An aspartate sits in a loop of the antitoxin HipB, just past a helix that ends in alanines and a leucine. Its negative charge borders a largely nonpolar surface, edged elsewhere by lysines and a glutamine. HipB is the target here, and the binder is a nanobody. Every structure and outcome below is computed, with a model judging each mutation's effect on binding, and none is measured.

Target sequence: MQITSAKMLANAVRDQRKAQKITQSDTAKLVGIKQTTVSAFENMPEGTKVDTLFKLLAALDLELHVQPRNSNTETQNSNQKWNEEW

Starting nanobody: QVQLVESGGGLVQAGGSLRLACIASGRSISSYHMAWFRQAPGKEREFVAAISRSGDYTYYGESVKGRFTISRDNAKNTVYLQMNRLKPEDTAVYFCAAREGAFALIGDPEKIDFWGQGTQVTVSS

Computed backbone of the complex, before any changes:
Amino acid sequence: MQITSAKMLANAVRDQRKAQKITQSDTAKLVGIKQTTVSAFENMPEGTKVDTLFKLLAALDLELHVQPRNSNTETQNSNQKWNEEW
Amino acid sequence: QVQLVESGGGLVQAGGSLRLACIASGRSISSYHMAWFRQAPGKEREFVAAISRSGDYTYYGESVKGRFTISRDNAKNTVYLQMNRLKPEDTAVYFCAAREGAFALIGDPEKIDFWGQGTQVTVSS
């Protein structure tokens, strides 16, 4: 999933939390932040400190990957479409 | 499957220290978040401490904060619990625990994937 905004990131993290049936309180507890901080990230992520983001990711066992937009995806997809048409 | 075997338990006087070790076999502990729980006679199993898969985050039960330290050594496939300033109320069987899923749930014993057999710690006054 390509994430290009704070709101997209907040939605993706919330969706991952819910998919694992983890509460905001559970998320906050193990990484030393308040449940209200998790709620604030999920609803208004633009004000969240980067350190808080990484705590949330750690609690949910998520990681970030940084890459250029539209880098290798089109080339790999084209190669795979080519092979499958053969 | 990982197998967890605890060691280092024993009898110690109040104010003393013990270091527990949990040695894993079968798989590397690098795949797991790790925790210690304890159970005193007639009581439910209580969360003691946890350390994340990466080792970057630790969390402690309120009764042990500042006295106990959890650590991991993935090269030795071992998790440690350093217990300082021990009190009689720390007397319990201590269990090593491993979880593959999210760290946020490590404190729930129902969410633990693997348990050790436990080691007895007895603190005399």

Residues are numbered sequentially along each chain, not by an antibody convention. Each candidate is made from the running best and compared with it. The starting design has no reliable predicted placement on HipB.

The first candidate carries R53D in the binder's CDR2, where the arginine has no contacts that can be assigned. For this variant, predicted binding to the target deteriorates. The model cannot place it either, so any reason is tentative, but an acid here could be repelled by the target's D61. The starting design remains the running best.

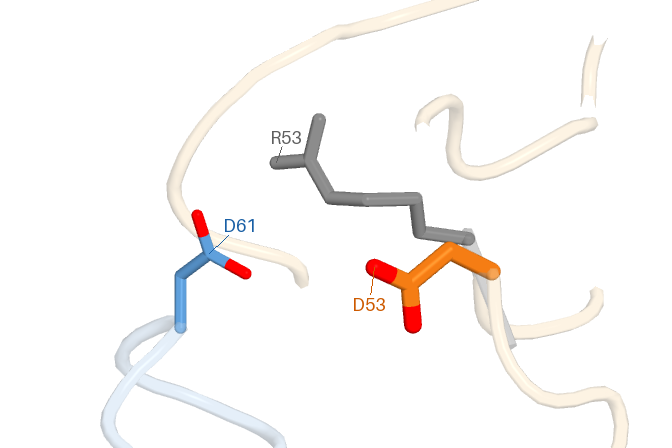
R53D is shown with the target's D61, with the old side chain in gray, the new one in orange and target residues in blue. Here and below, any dashes link polar atoms that lie close in one sampled model; the text follows the consensus of the predictions, so the two can differ.

Y57I + D108N replaces a tyrosine in CDR2 and an aspartate in CDR3, neither with known partners on the target. Predicted affinity is compromised, and the pair is dropped. The complex is still unresolved, so nothing shows whether losing the ring or losing the charge matters more.

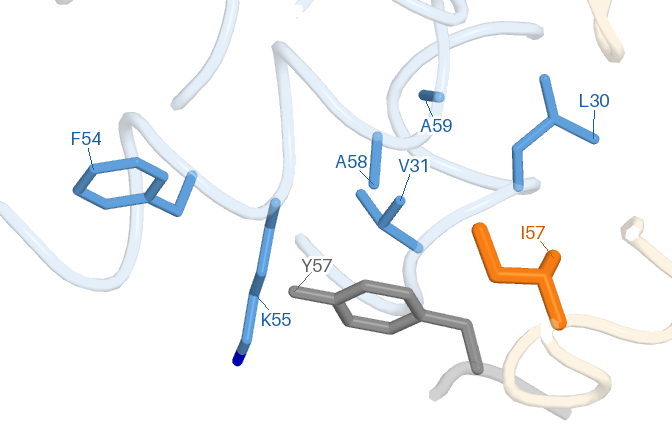
Y57I is shown with the target's L30, V31, F54, K55, A58 and A59.

F103W enlarges an aromatic residue in CDR3 whose contacts are likewise undefined. When it is applied, the modelled interaction should strengthen, and this candidate becomes the running best. The nanobody now has a credible position. Its W103 rests against the target's L30 and A59, donates a hydrogen bond to the backbone of L30, and forms a main-chain hydrogen bond with A59. Tryptophan probably suits this spot because it combines a broad nonpolar face with a ring NH, which phenylalanine lacks.

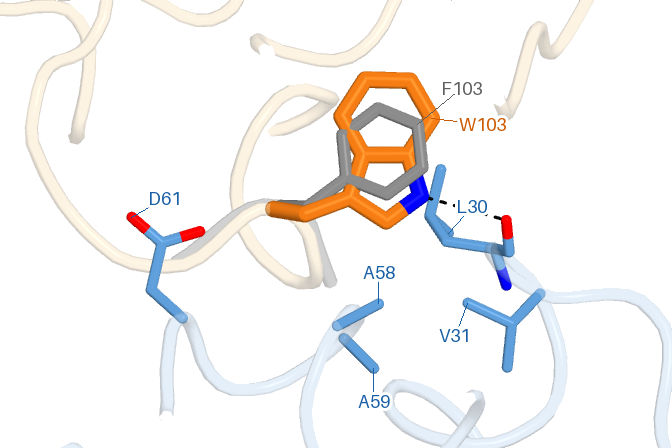
F103W is shown with the target's L30, V31, A58, A59 and D61.

L105I alters a CDR3 leucine that lies against the target's I22. Computed binding deteriorates for this variant, and leucine stays. With isoleucine, the model loses its confidence in the arrangement. The two residues are equally large, so the trouble may be that isoleucine branches right beside the backbone, where the loop could be short of room.

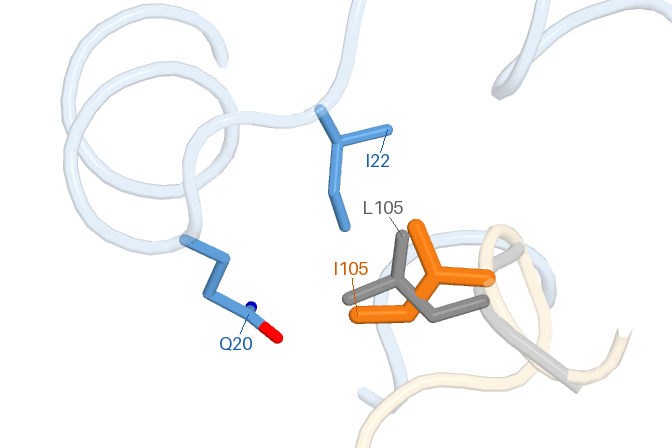
L105I is shown with the target's Q20 and I22.

I29L + D56G changes binder residues in CDR1 and CDR2, neither of which touches the target consistently. Predicted affinity is severely compromised, and both mutations are discarded. The complex no longer has a dependable geometry. Direct contacts do not explain this; either residue might help shape its own loop, but their effects cannot be separated.

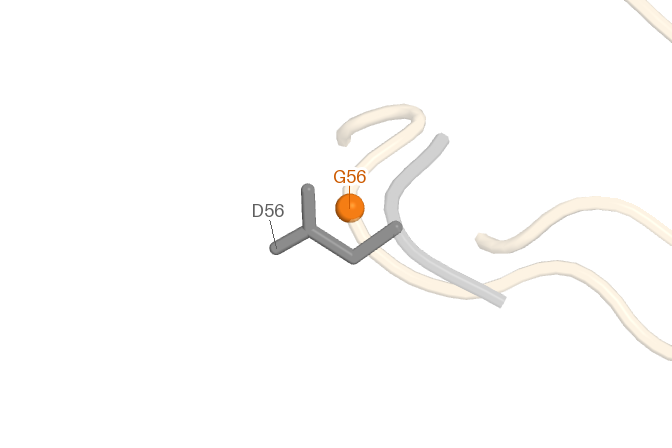
D56G is shown with no target residue close enough to be drawn.

H33N replaces a CDR1 histidine that hydrogen-bonds to the target's D61. With this mutation, the modelled hold on the target should weaken, so histidine is kept. Asparagine makes no lasting contact with HipB. Although its amide can donate hydrogen bonds, it is shorter than histidine and probably fails to reach the carboxylate.

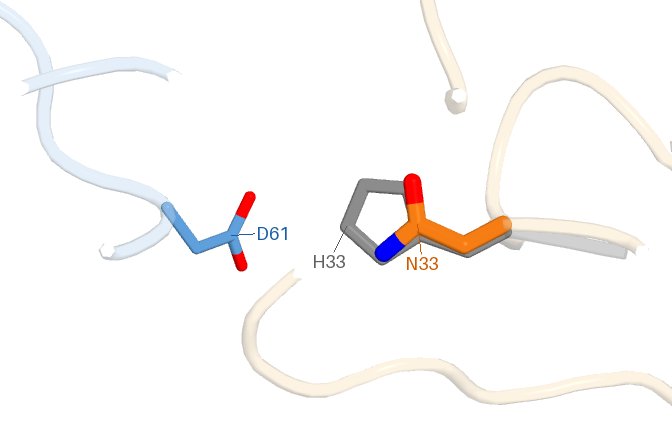
H33N is shown with the target's D61.

L105G + G107K removes the CDR3 leucine that meets the target's I22 and puts a lysine in place of a glycine with no regular partner. Predicted binding improves, and both mutations enter the running best. The binder's G105 only grazes I22, while its K107 forms a salt bridge with the target's D26 and lies along L30, though close to the like charge of K29.

Neighboring binder residues gain contacts too: R99 and the backbone of A102 hydrogen-bond to the target's Q20, and A104 meets T27. Glycine may let the loop settle closer while lysine supplies a charge pair, but neither mutation can be credited alone.

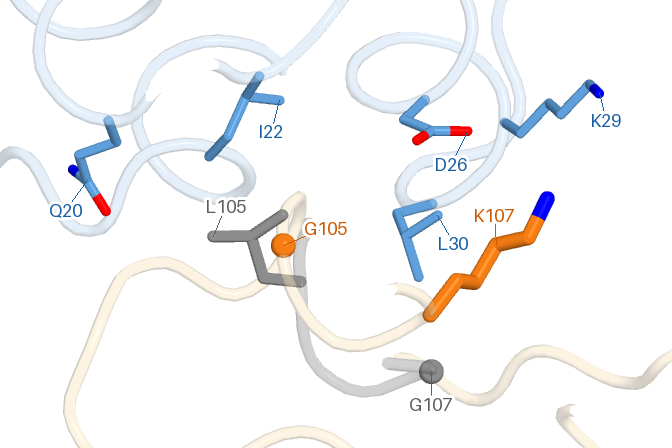
L105G + G107K is shown with the target's Q20, I22, D26, K29 and L30.

R53K exchanges the CDR2 arginine, which by now forms a salt bridge with the target's D61. Computed affinity is improved, and the lysine is carried forward. It makes the same salt bridge, so the contacts do not account for the gain. Together with the earlier aspartate variant, this suggests that the position favors a positive charge, with the slimmer lysine perhaps easier to accommodate.

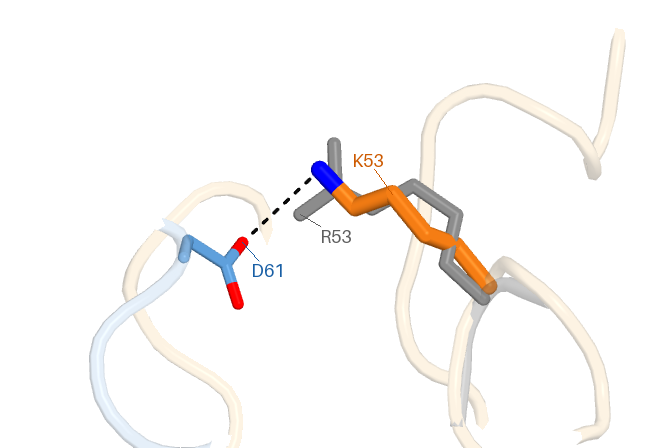
R53K is shown with the target's D61.

A102L enlarges a CDR3 alanine that nestles against the target's L60 and D61 and hydrogen-bonds through its backbone to Q20. When it is applied, the predicted association should weaken sharply, and alanine stays. No trustworthy placement survives. A space that fits a methyl group is probably too tight for leucine, however well its nonpolar character matches L60.

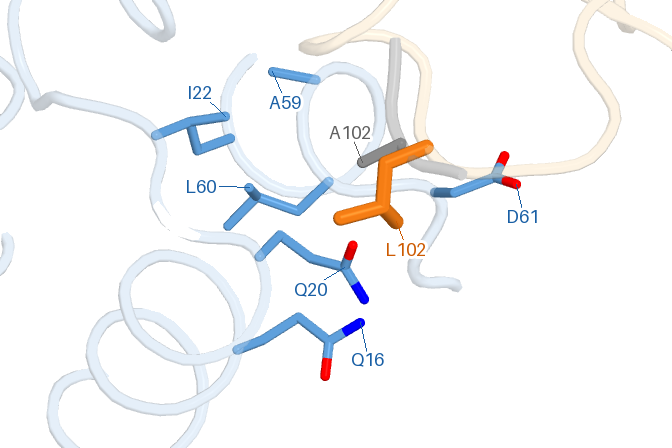
A102L is shown with the target's Q16, Q20, I22, A59, L60 and D61.

W103V shrinks the binder's tryptophan, which covers the target's L30 and A59, bonds to the backbone of L30, and uses its own main chain to bond with A59 and D61. Modelled binding deteriorates greatly, so tryptophan is retained. Valine keeps the main-chain bonds and still touches L30 and A59, but the hydrogen bond to L30 is gone.

Elsewhere, the binder's Y57, Y59 and R99 lose their contacts with the target's V31, K29 and Q20, respectively, although K107 gains a hydrogen bond to the backbone of K29. The indole ring therefore seems both to anchor itself and to set the position of the surrounding loops.

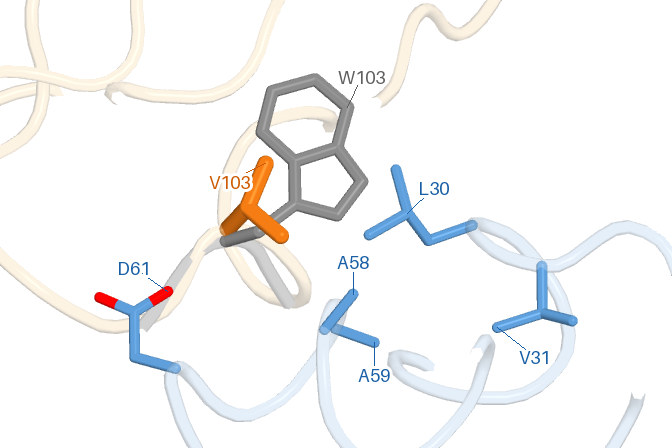
W103V is shown with the target's L30, V31, A58, A59 and D61.

A104H replaces a CDR3 alanine that sits among the target's I22, T27 and A59 and shares a main-chain hydrogen bond with A59. Predicted affinity is heavily compromised, and the mutation is set aside. The model can no longer seat the nanobody with any certainty. A bulky, polar ring probably cannot enter this niche without prying the two backbones apart.

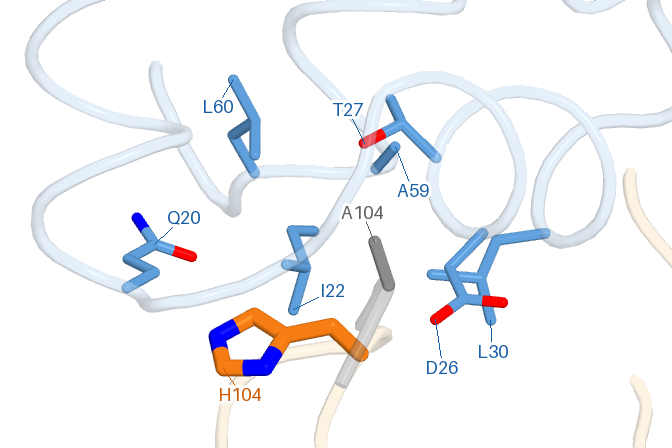
A104H is shown with the target's Q20, I22, D26, T27, L30, A59 and L60.

Y59W changes a CDR2 tyrosine that leans on the target's K29 and L30. With it in place, the computed interaction should weaken markedly, and the running best is unchanged. The binding orientation becomes uncertain. The wider ring may not lie against these side chains as tyrosine does, so the benefit of tryptophan at binder position 103 need not transfer to another aromatic position.

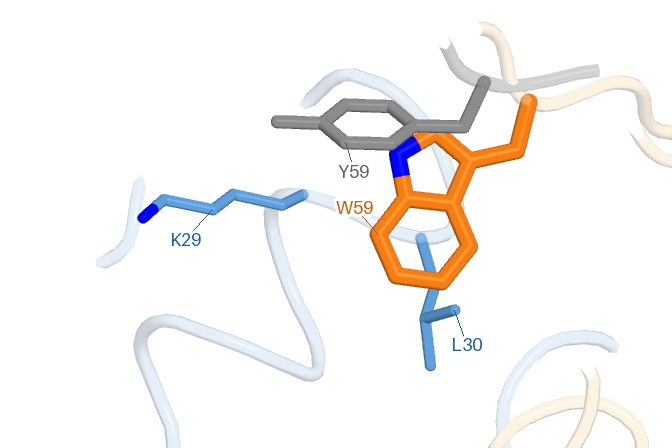
Y59W is shown with the target's K29 and L30.

H33N returns on the present background, where the binder's histidine both hydrogen-bonds to the target's D61 and presses against it. Predicted binding deteriorates steeply, and histidine again stays. This time the whole arrangement is in doubt. The binder's K53 evidently cannot compensate, which suggests that histidine offers D61 a reach and shape that asparagine lacks.

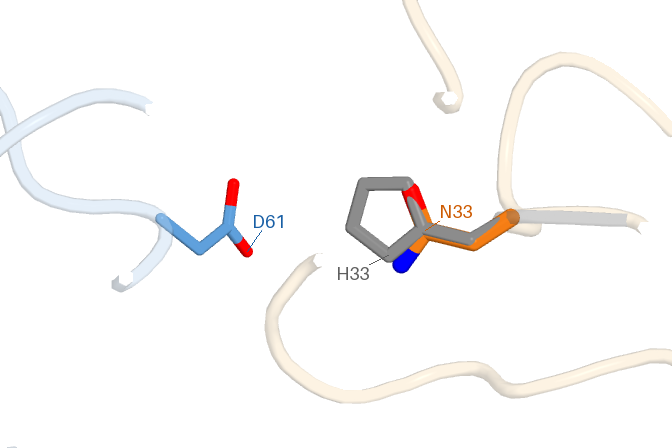
H33N is shown again with the target's D61.

G101S adds a side chain to a CDR3 glycine that only brushes the target's Q20 and D61. Modelled affinity is compromised, so glycine is kept. Serine makes the same faint contacts, while the binder's A102 slips off D61. That small change explains little, though the loop may prefer a backbone conformation that comes most easily to glycine.

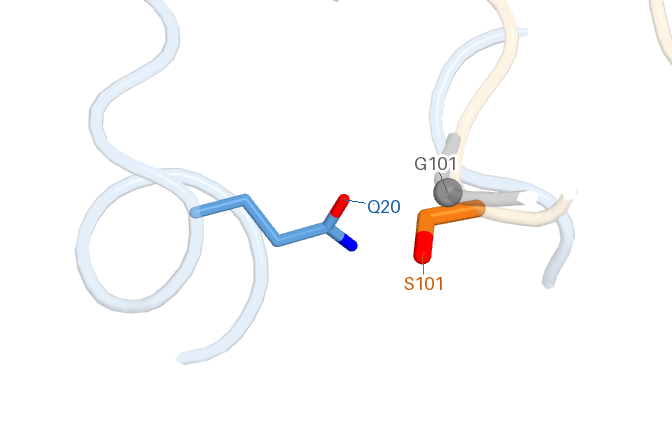
G101S is shown with the target's Q20.

R99S shortens a CDR3 arginine that hydrogen-bonds to the target's Q20. When it is applied, predicted binding should strengthen, and this candidate becomes the running best. Serine has no persistent target contact, and the binder's A102 and K111 stop resting against the target's D61 and K21, respectively. These losses do not explain the gain. Removing a long cation near K21 might ease repulsion or crowding, but that is conjecture.

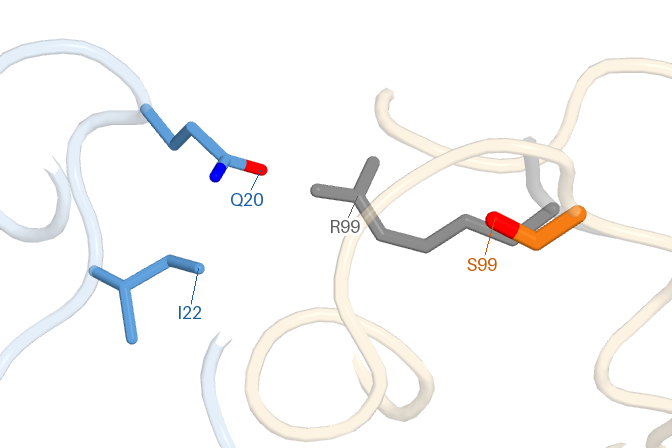
R99S is shown with the target's Q20 and I22.

G105S changes the CDR3 glycine that skims the target's I22. Computed binding deteriorates for this variant, and glycine remains. Serine touches I22 just as lightly, but the binder's A102 loses its hydrogen bond to the target's Q20, A104 leaves T27, and K111 loses its hydrogen bond to the backbone of K21. Even a small side chain here seems to shift the loop, consistent with the tight fit suspected for isoleucine.

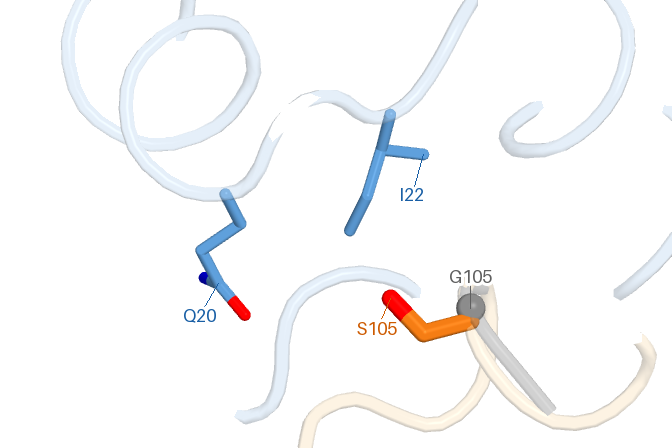
G105S is shown with the target's Q20 and I22.

The best design overall carries R53K + R99S + F103W + L105G + G107K. Its predicted binding is far better than that of the start, and its interface is modelled with confidence.

Final nanobody: QVQLVESGGGLVQAGGSLRLACIASGRSISSYHMAWFRQAPGKEREFVAAISKSGDYTYYGESVKGRFTISRDNAKNTVYLQMNRLKPEDTAVYFCAASEGAWAGIKDPEKIDFWGQGTQVTVSS

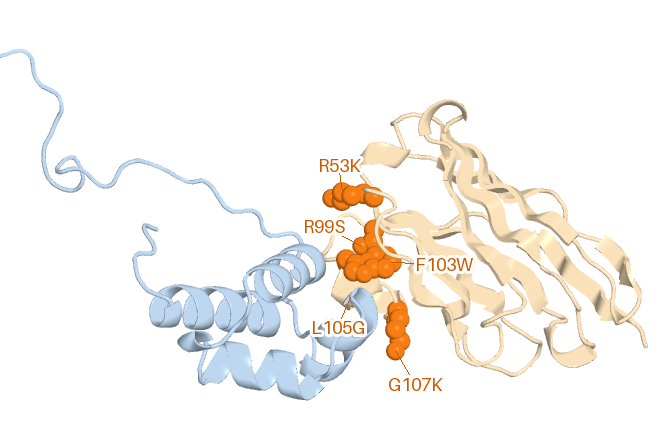
The whole final complex is shown with the target in pale blue, the binder in pale orange and the side chains that differ from the start as orange spheres.

Against this target, the predictions favor a closely fitted CDR3 centered on W103, whose ring covers the target's L30 and A59 and donates a hydrogen bond to the backbone of L30. Alanines at binder positions 102 and 104 appear to let the main chain reach the target's Q20 and A59, and glycine is preferred to serine at 101 and 105. Around this core, the binder's Y57 rests on the target's V31 and A58, Y59 on K29 and L30, and I106 on L30.

Among polar partners, the predictions favor the binder's H33 and K53 for the target's D61. The binder's K107 pairs with the target's D26, though it was tested only together with G105, and K111 bonds to the backbone of K21. At binder position 99, serine is preferred to arginine despite making fewer contacts. The changes to avoid in the binder are an acid at 53, asparagine at 33, tryptophan at 59, a small residue at 103, and added bulk on either side of W103.